Client: Which surface of the target, a DUF721 domain-containing protein, is this nanobody to cover?

Target: MSVTREYTARKSGTTTLKAALEEMLRAYQLKSRFSETYLVSSWERLVGKAIANRTGKIYVTEGRLFVEITSAPLRQELVLAKSKLIELINREMDEEVIRDVVFL

Starting nanobody: AVQLQASGGGFVQPGGSLRLSCAASGFTDTSNVMNWFRQAPGKEREFVSEIETVLGITYYADSVKGRFTISRDNSKNTVYLQMNSLRAEDTATYYCAKEGGGSGYPPDAFYWGQGTQVTVSS

The two are predicted to dock like this:
């Protein structure tokens, strides 16, 4: 059985005490924004084709995932399983990226 | 070692049924989507079905809708493909695949199992 992988370039940078503090603050915000961007760009892989093919607008704001589900039966199913959906997403991201889901 | 073992293929007459199994082991990624693909001689590999194993939500190619059913047994880390009303055009090597996910893997990486042959002929 063979496995094919591609690696992303790593980020680097460190400096003085003041710069280190600013870097920590920027990294904190950058990490959150990266995780949210990664979630949105990875949506189909995270939830599968059934959900992704019926997804319209999708974005994250202040730890809440806003997602338009264009199939009323699927939306109803996801509303009832909201907690499982949040758990699925955060587990796949290996961090608590979102705390809530808002269906549009 | 990461392994996907597909099994259950065989020879069957048109209108018959087969059940394929795909057992997964050694995975440390967090992807919960399992796929079936198939490839007939001289054709490109094509999508058959998928299941998101946490929510149980399924998706099928149009050519198999109503005849094939994908399901899971999470206690055995196994996904099944029940194939009913089989036709000659279903003849192919069937592959199970798992998308890489979570940390450490790119979104477009697949882990592929060995295929199992399904032959539908009178």
């Amino acid at each position: 059985m063979s496995v094919t992988r591609e690696y992303t370039a790593r980020k680097s940078g460190t400096t003085t005490l003041k710069a280190a503090l600013e870097e920590m603050l920027r990294a904190y915000q950058l990490k959150s924004r990266f995780s949210e961007t990664y979630l949105v760009s990875s949506w189909e892989r995270l939830v599968g084709k059934a959900i992704a093919n019926r997804t319209g607008k999708i974005y994250v704001t202040e730890g809440r995932l806003f997602v338009e589900i264009t199939s009323a039966p699927l939306r109803q199913e996801l509303v009832l399983a909201k907690s499982k959906l949040i758990e699925l997403i955060n587990r796949e991201m290996d961090e608590e990226v979102i705390r809530d889901v808002v269906f549009l | 070692a990461v392994q996907l073992q597909a099994s259950g293929g065989g020879f069957v007459q048109p209108g018959g049924s087969l059940r394929l199994s795909c057992a997964a082991s050694g995975f440390t990624d967090t992807s919960n989507v399992m796929n079936w693909f198939r490839q007939a001689p001289g054709k490109e590999r094509e999508f058959v079905s998928e299941i998101e194993t946490v929510l149980g939500i399924t998706y099928y190619a149009d050519s198999v809708k109503g005849r094939f059913t994908i399901s899971r047994d999470n206690s055995k880390n196994t996904v099944y493909l029940q194939m009913n009303s089989l036709r000659a055009e279903d003849t192919a090597t069937y592959y199970c695949a798992k998308e890489g996910g979570g940390s450490g893997y790119p979104p477009d990486a697949f882990y592929w199992g060995q295929g199992t042959q399904v032959t539908v002929s009178s």

Consultant: A patch made of helices and a short loop. Every structure and outcome here is computed by a prediction model, with no binding measured. Numbering runs sequentially along each chain, not by an antibody scheme. Each mutant is compared with the parent, the best design so far.

Client: The starting nanobody has no reliable pose, so its E99 in CDR3 has no assignable contacts. What's the verdict on E99R?

Consultant: Favourable: predicted binding improves, and this becomes the parent. R99 forms a salt bridge with target E44 and rests against target R45. Removing an acid near E44 probably helps, despite the like charge of target K49 nearby.

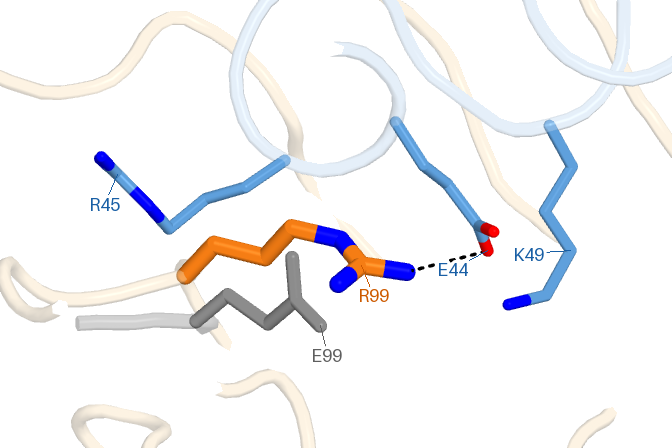
E99R with target E44, R45 and K49, the old side chain gray, the new one orange and target residues blue. The close-ups each come from a single predicted structure, whose polar contacts are dashed; the text counts only contacts that most of the models share.

Client: N32 in CDR1 grazes target L88. Does N32D leave predicted binding unchanged?

Consultant: No, predicted binding goes down. No dependable pose remains, so contacts cannot say why.

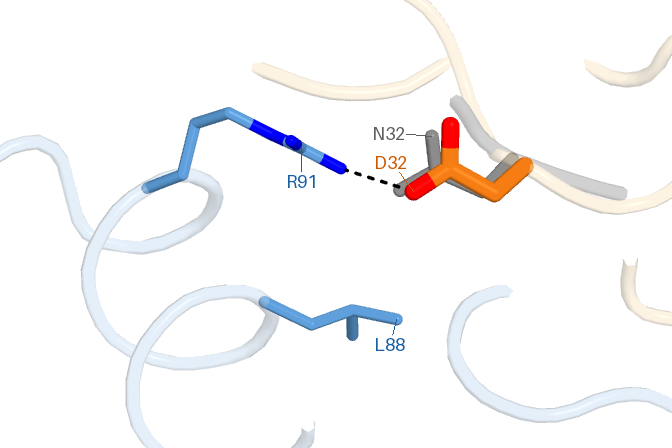
N32D with target L88 and R91.

Client: R99 pairs with target E44, and G100 brushes target R45. Is R99Y/G100P expected to be a better binder than the parent?

Consultant: Yes, it's predicted to be, and both mutations carry forward. Y99 lies against target R45, while P100 makes no lasting contact. The binder's N32 and G102 gain backbone hydrogen bonds to target E92. Relief of charge repulsion or a stiffer loop could contribute.

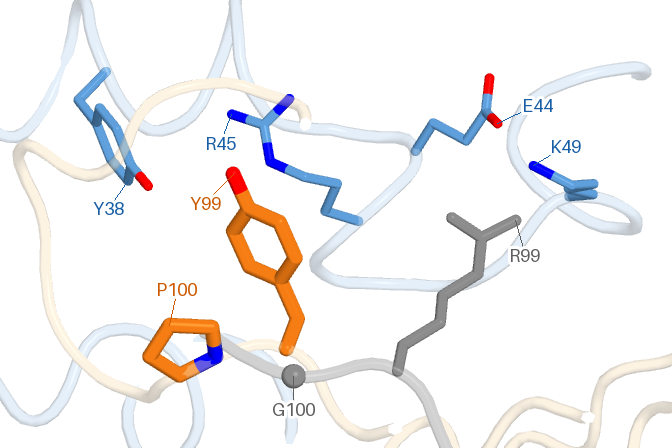
R99Y/G100P with target Y38, E44, R45 and K49.

Client: In CDR3, Y105 has a backbone hydrogen bond to target Y38, and P107 skims target R45. Would Y105R/P107E be expected to bind less well than the parent?

Consultant: Yes, its predicted binding is weaker. Neither new residue holds a contact, and the binder's G102 and S103 lose interactions too, suggesting a disturbed loop.

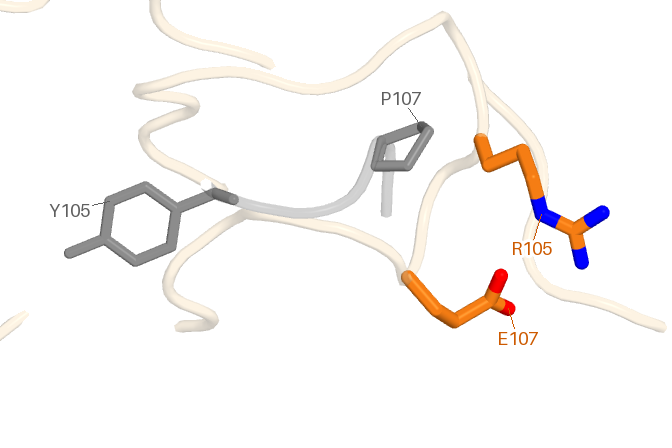
Y105R/P107E, with the old binder laid onto the new pose.

Client: T30 in CDR1 rests on target R91, and E52 in CDR2 on target L88. Would T30E/E52L be worth keeping?

Consultant: Not especially; predicted binding barely changes, so the parent stays. The pose shifts, with L52 against target V47 and I51 and E30 disengaged. New hydrophobic packing may offset the lost contacts.

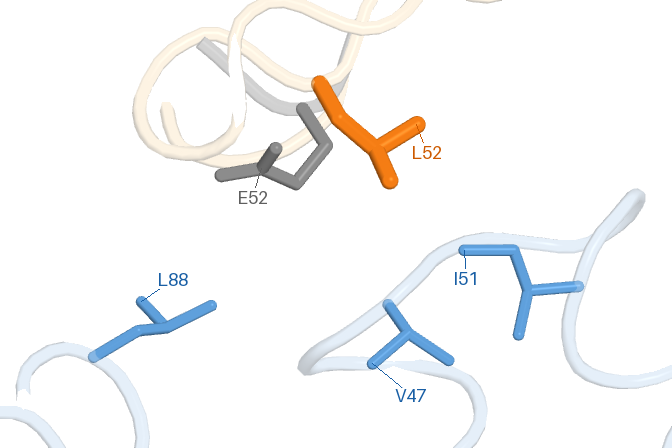
E52L with target V47, I51 and L88.

Client: L55 in CDR2 leans on target K84, while P107 brushes target R45. Is L55V/P107L harmful or helpful?

Consultant: Very harmful, the prediction suggests. L107 packs against target R45, but V55 only grazes target E77, L78 and A81, and the shifted pose loses hydrogen bonds to target E92 and N53. Valine may lack the reach, though either mutation could be responsible.

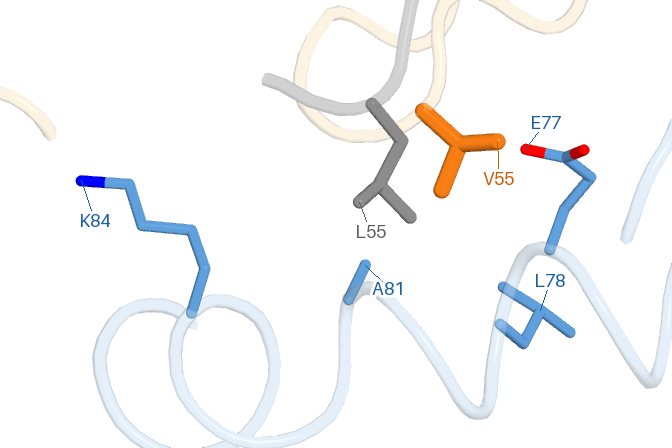
L55V with target E77, L78, A81 and K84.

Client: D29 in CDR1 lightly touches target R91, as P107 does target R45. What's the verdict on D29A/P107I?

Consultant: Unfavourable, with weaker predicted binding. Both replacements make only glancing contacts, and the binder's V33 comes off target G48, a loss that seems to go uncompensated.

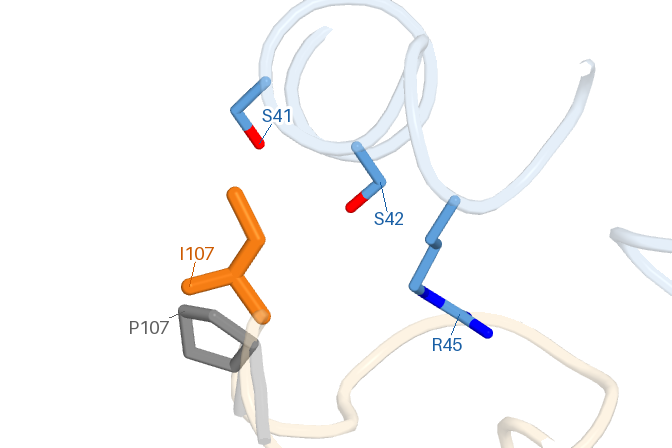
P107I with target S41, S42 and R45.

Client: With T30 against target R91 and P107 skimming target R45, does T30D/P107L leave predicted binding unchanged?

Consultant: No, modelled binding goes down. D30 stays on target R91 and L107 meets target Y38 and S42. However, the binder's Y105 loses its hydrogen bond and its D29 nears the like charge of target E92, which may outweigh the added packing.

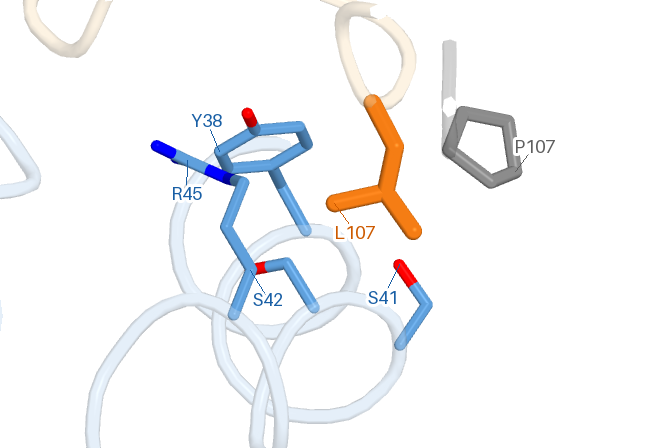
P107L with target Y38, S41, S42 and R45.

Client: In CDR3, G101 grazes target E92 and S103 rests on target Y38. Is G101E/S103Y expected to be a better binder than the parent?

Consultant: No, it's predicted to be poorer. Y103 lies against target F34 and Y38, but E101 finds no steady partner, and the binder's G102 and Y105 lose their backbone hydrogen bonds. This stretch may need small residues.

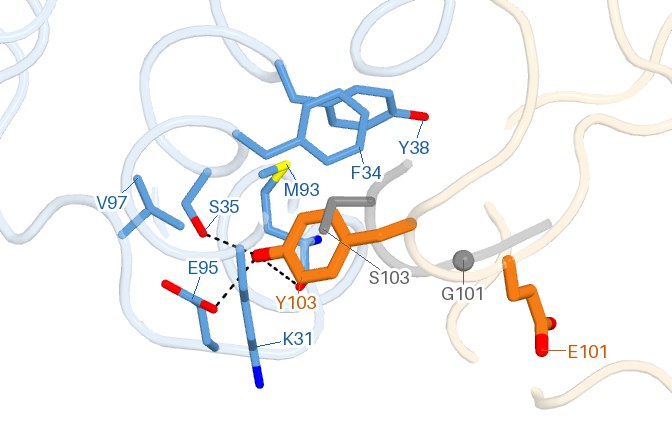
G101E/S103Y with nearby target residues, including F34, Y38 and M93.

Client: Y59 in CDR2 covers target K49 and A50 and hydrogen-bonds to target N53. Would Y59K be expected to bind less well?

Consultant: Yes, its predicted binding is far weaker, and no reliable pose emerges. Lysine probably sacrifices the ring's packing while placing positive charge beside target K49.

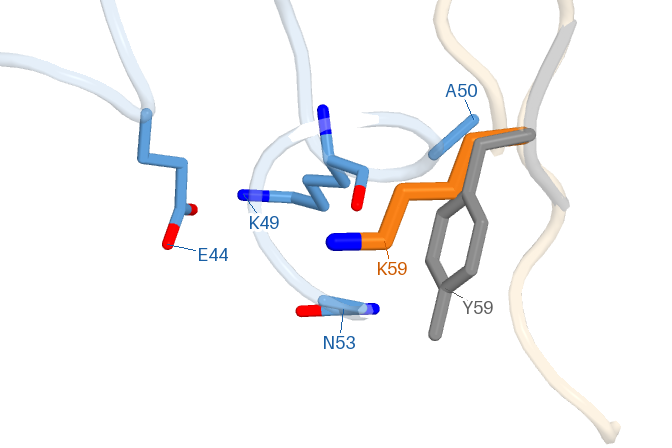
Y59K laid onto the earlier design's pose, with target E44, K49, A50 and N53.

Client: T30 sits against target R91. If T30Q were adopted, would it be worth keeping?

Consultant: Not especially; computed binding barely changes, and the parent stands. Q30 has no stable contact, while the binder's L55 picks up target L88. The threonine's packing looks dispensable.

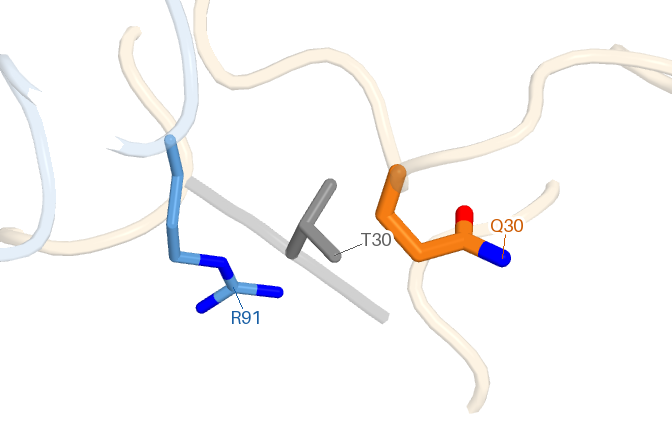
T30Q with target R91.

Client: E52 rests on target L88, and G104 in CDR3 brushes target F34 and Y38. Is E52I/G104Y harmful or helpful?

Consultant: Harmful, by the prediction. I52 only skims target V47, I51 and L88, and Y104 hardly reaches target Y38. The pose shifts and the binder's F47 and E50 stop packing against target K49, so the new shapes may fit poorly.

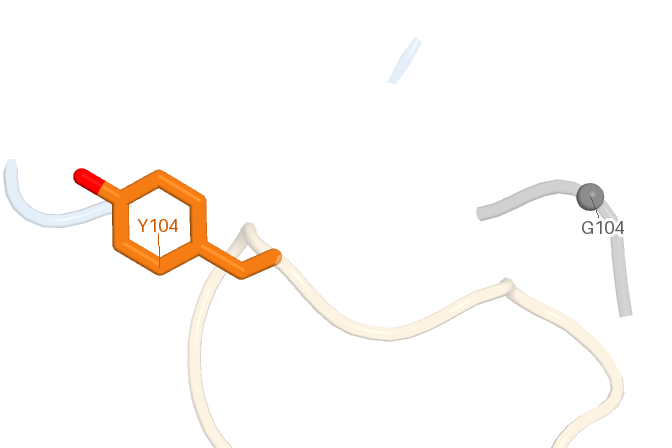
G104Y, with the old binder laid onto the new pose.

Client: Y99 lies against target R45, which P107 grazes. What's the verdict on Y99R/P107A?

Consultant: Neutral. Predicted binding is about the same, so neither is kept. R99 regains the salt bridge to target E44, again near target K49, and A107 sits free. Hydrogen bonds form and break elsewhere, perhaps cancelling out.

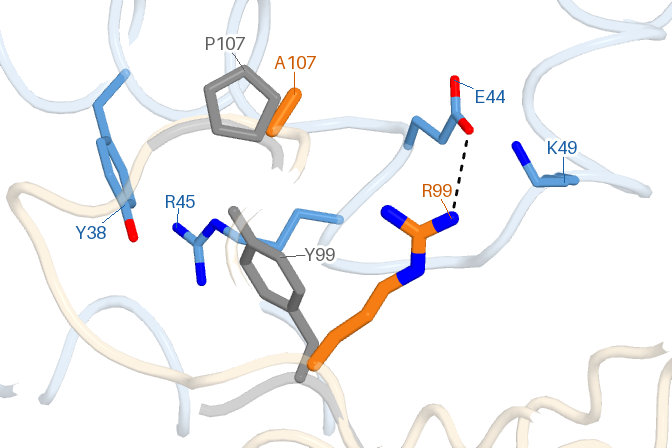
Y99R/P107A with target Y38, E44, R45 and K49.

Client: T30 contacts target R91, and E52 target L88. Does T30S/E52Q leave predicted binding unchanged?

Consultant: No, predicted binding goes up, making this the parent. S30 hydrogen-bonds to target E92, while Q52 bonds to the backbone of target L46 and packs against V47 beside it. An amide can donate a hydrogen bond where a carboxylate cannot, a plausible advantage, though the two mutations aren't separated.

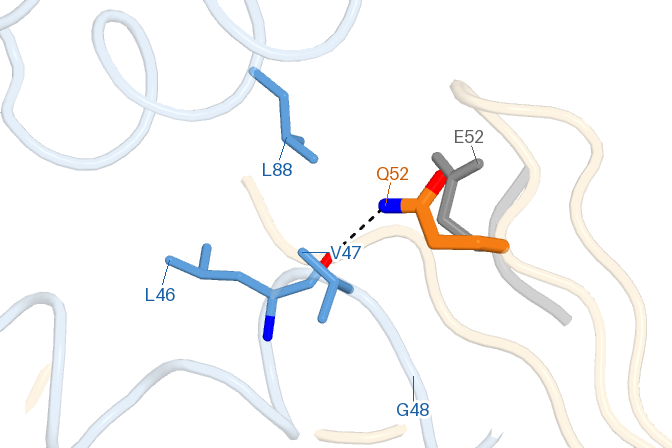
E52Q with target L46, V47, G48 and L88.

Client: Q52 now holds target L46 and V47, and G101 brushes target R45. Is Q52S/G101E predicted to be a better binder than the parent?

Consultant: No, it's expected to be poorer. S52 merely grazes target V47, apparently too short for the backbone bond. E101 again lacks a partner, and the binder's E50 loses its salt bridge to target K49.

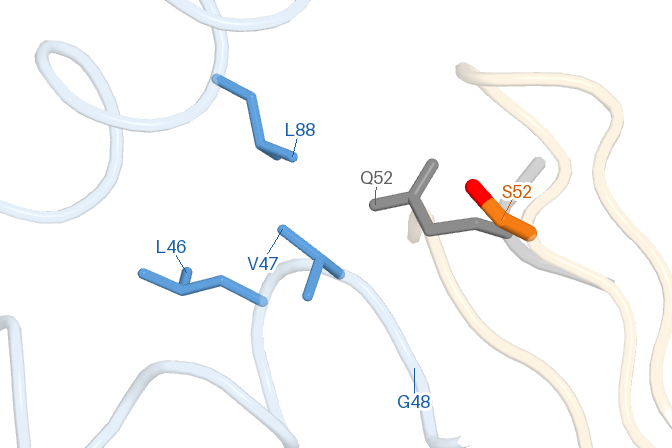
Q52S with target L46, V47, G48 and L88.

Client: V33 in CDR1 and E50 in CDR2 both cover target G48, and E50 also engages the backbone and charge of target K49. Would V33A/E50D be expected to bind less well?

Consultant: Yes, its modelled binding is weaker. A33 gains a backbone hydrogen bond with target R45, and D50 keeps the backbone bond but not the salt bridge. The pose shifts and the binder's S30 loses its contacts. The shorter side chains probably seat the binder differently.

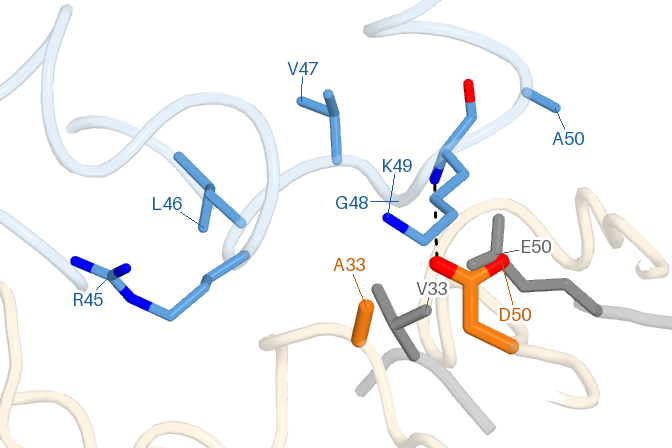
V33A/E50D with target R45, G48, K49 and their neighbours.

Client: V54 in CDR2 just reaches target K84 and L88. Would V54D be worth keeping?

Consultant: No, predicted binding declines. D54 makes a salt bridge with target R91, but the one between binder E50 and target K49 disappears. The new pair may not repay that loss and the cost of stripping water from a charge.

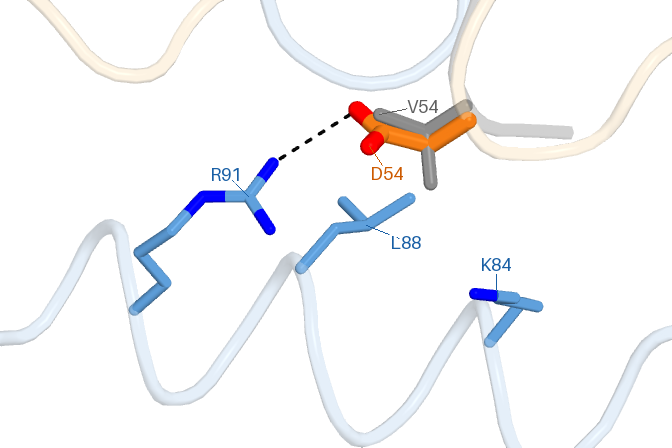
V54D with target K84, L88 and R91.

Client: D29 has no lasting contact, while L55 nestles against target K84 and L85. Is D29W/L55E harmful or helpful?

Consultant: Very harmful in the prediction, leaving no trustworthy pose. Putting charge on a leucine-rich surface is a likely cause, though the tryptophan may contribute.

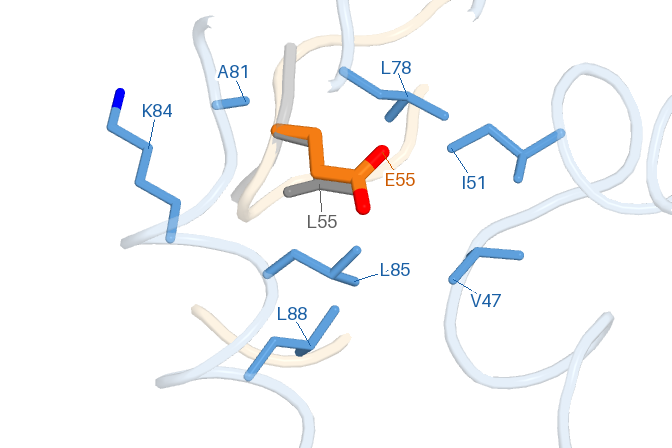
L55E laid onto the earlier design's pose, with target residues including A81, K84, L85 and L88.

Client: Y59 contacts target K49, A50 and N53, and S103 rests on target Y38. What's the verdict on Y59I/S103A?

Consultant: Favourable: predicted binding improves, and both are kept. In a shifted pose, I59 packs against target A50, I51, R54 and L74, while the binder's A103 and S30 disengage. A compact hydrophobic side chain may suit that patch, though S103A could share the credit.

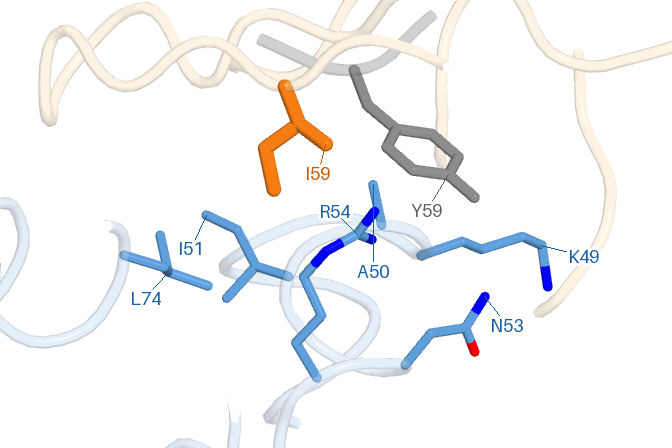
Y59I with target K49, A50, I51, N53, R54 and L74.

Client: Which design is best overall?

Consultant: That one, T30S/E52Q/Y59I/E99Y/G100P/S103A relative to the start. It is predicted to bind far better than the starting nanobody, with a confidently modelled interface.

Final nanobody: AVQLQASGGGFVQPGGSLRLSCAASGFTDSSNVMNWFRQAPGKEREFVSEIQTVLGITIYADSVKGRFTISRDNSKNTVYLQMNSLRAEDTATYYCAKYPGGAGYPPDAFYWGQGTQVTVSS

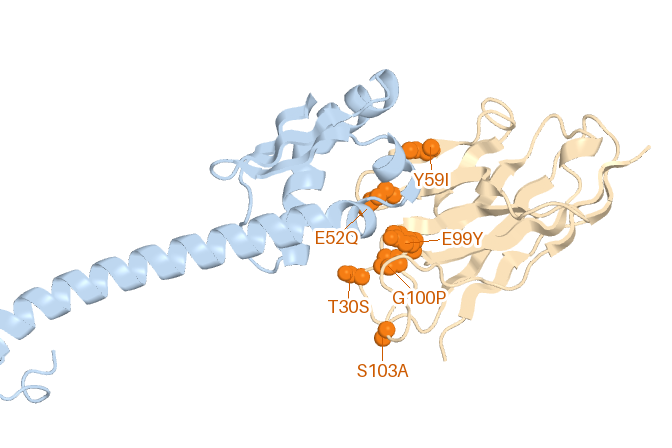
The final complex, target pale blue and binder pale orange, with side chains that differ from the start as orange spheres.

Client: What does this target want from a binder?

Consultant: The predictions favour hydrophobic CDR2 side chains on the helices: V54 on target L88, L55 on target A81, K84 and L85, and I57 and I59 around target I51 and L74. They favour polar side chains long enough to reach the target's backbone, Q52 for target L46 and E50 for target K49 and A50, with the binder's V33 and F47 packing alongside. In CDR3, aromatic Y99 spans target E44, R45, G48 and K49, P100 rests on target R45, and the binder's D108 and F110 engage target K49.

They disfavour lysine at binder position 59 and aspartate at 32 or 54. Paired mutations also caution, less directly, against shortening E50, Q52 or L55, charging position 55, or adding bulk at 101, 103, 104 and 107. A new salt bridge alone is no assurance of better predicted binding.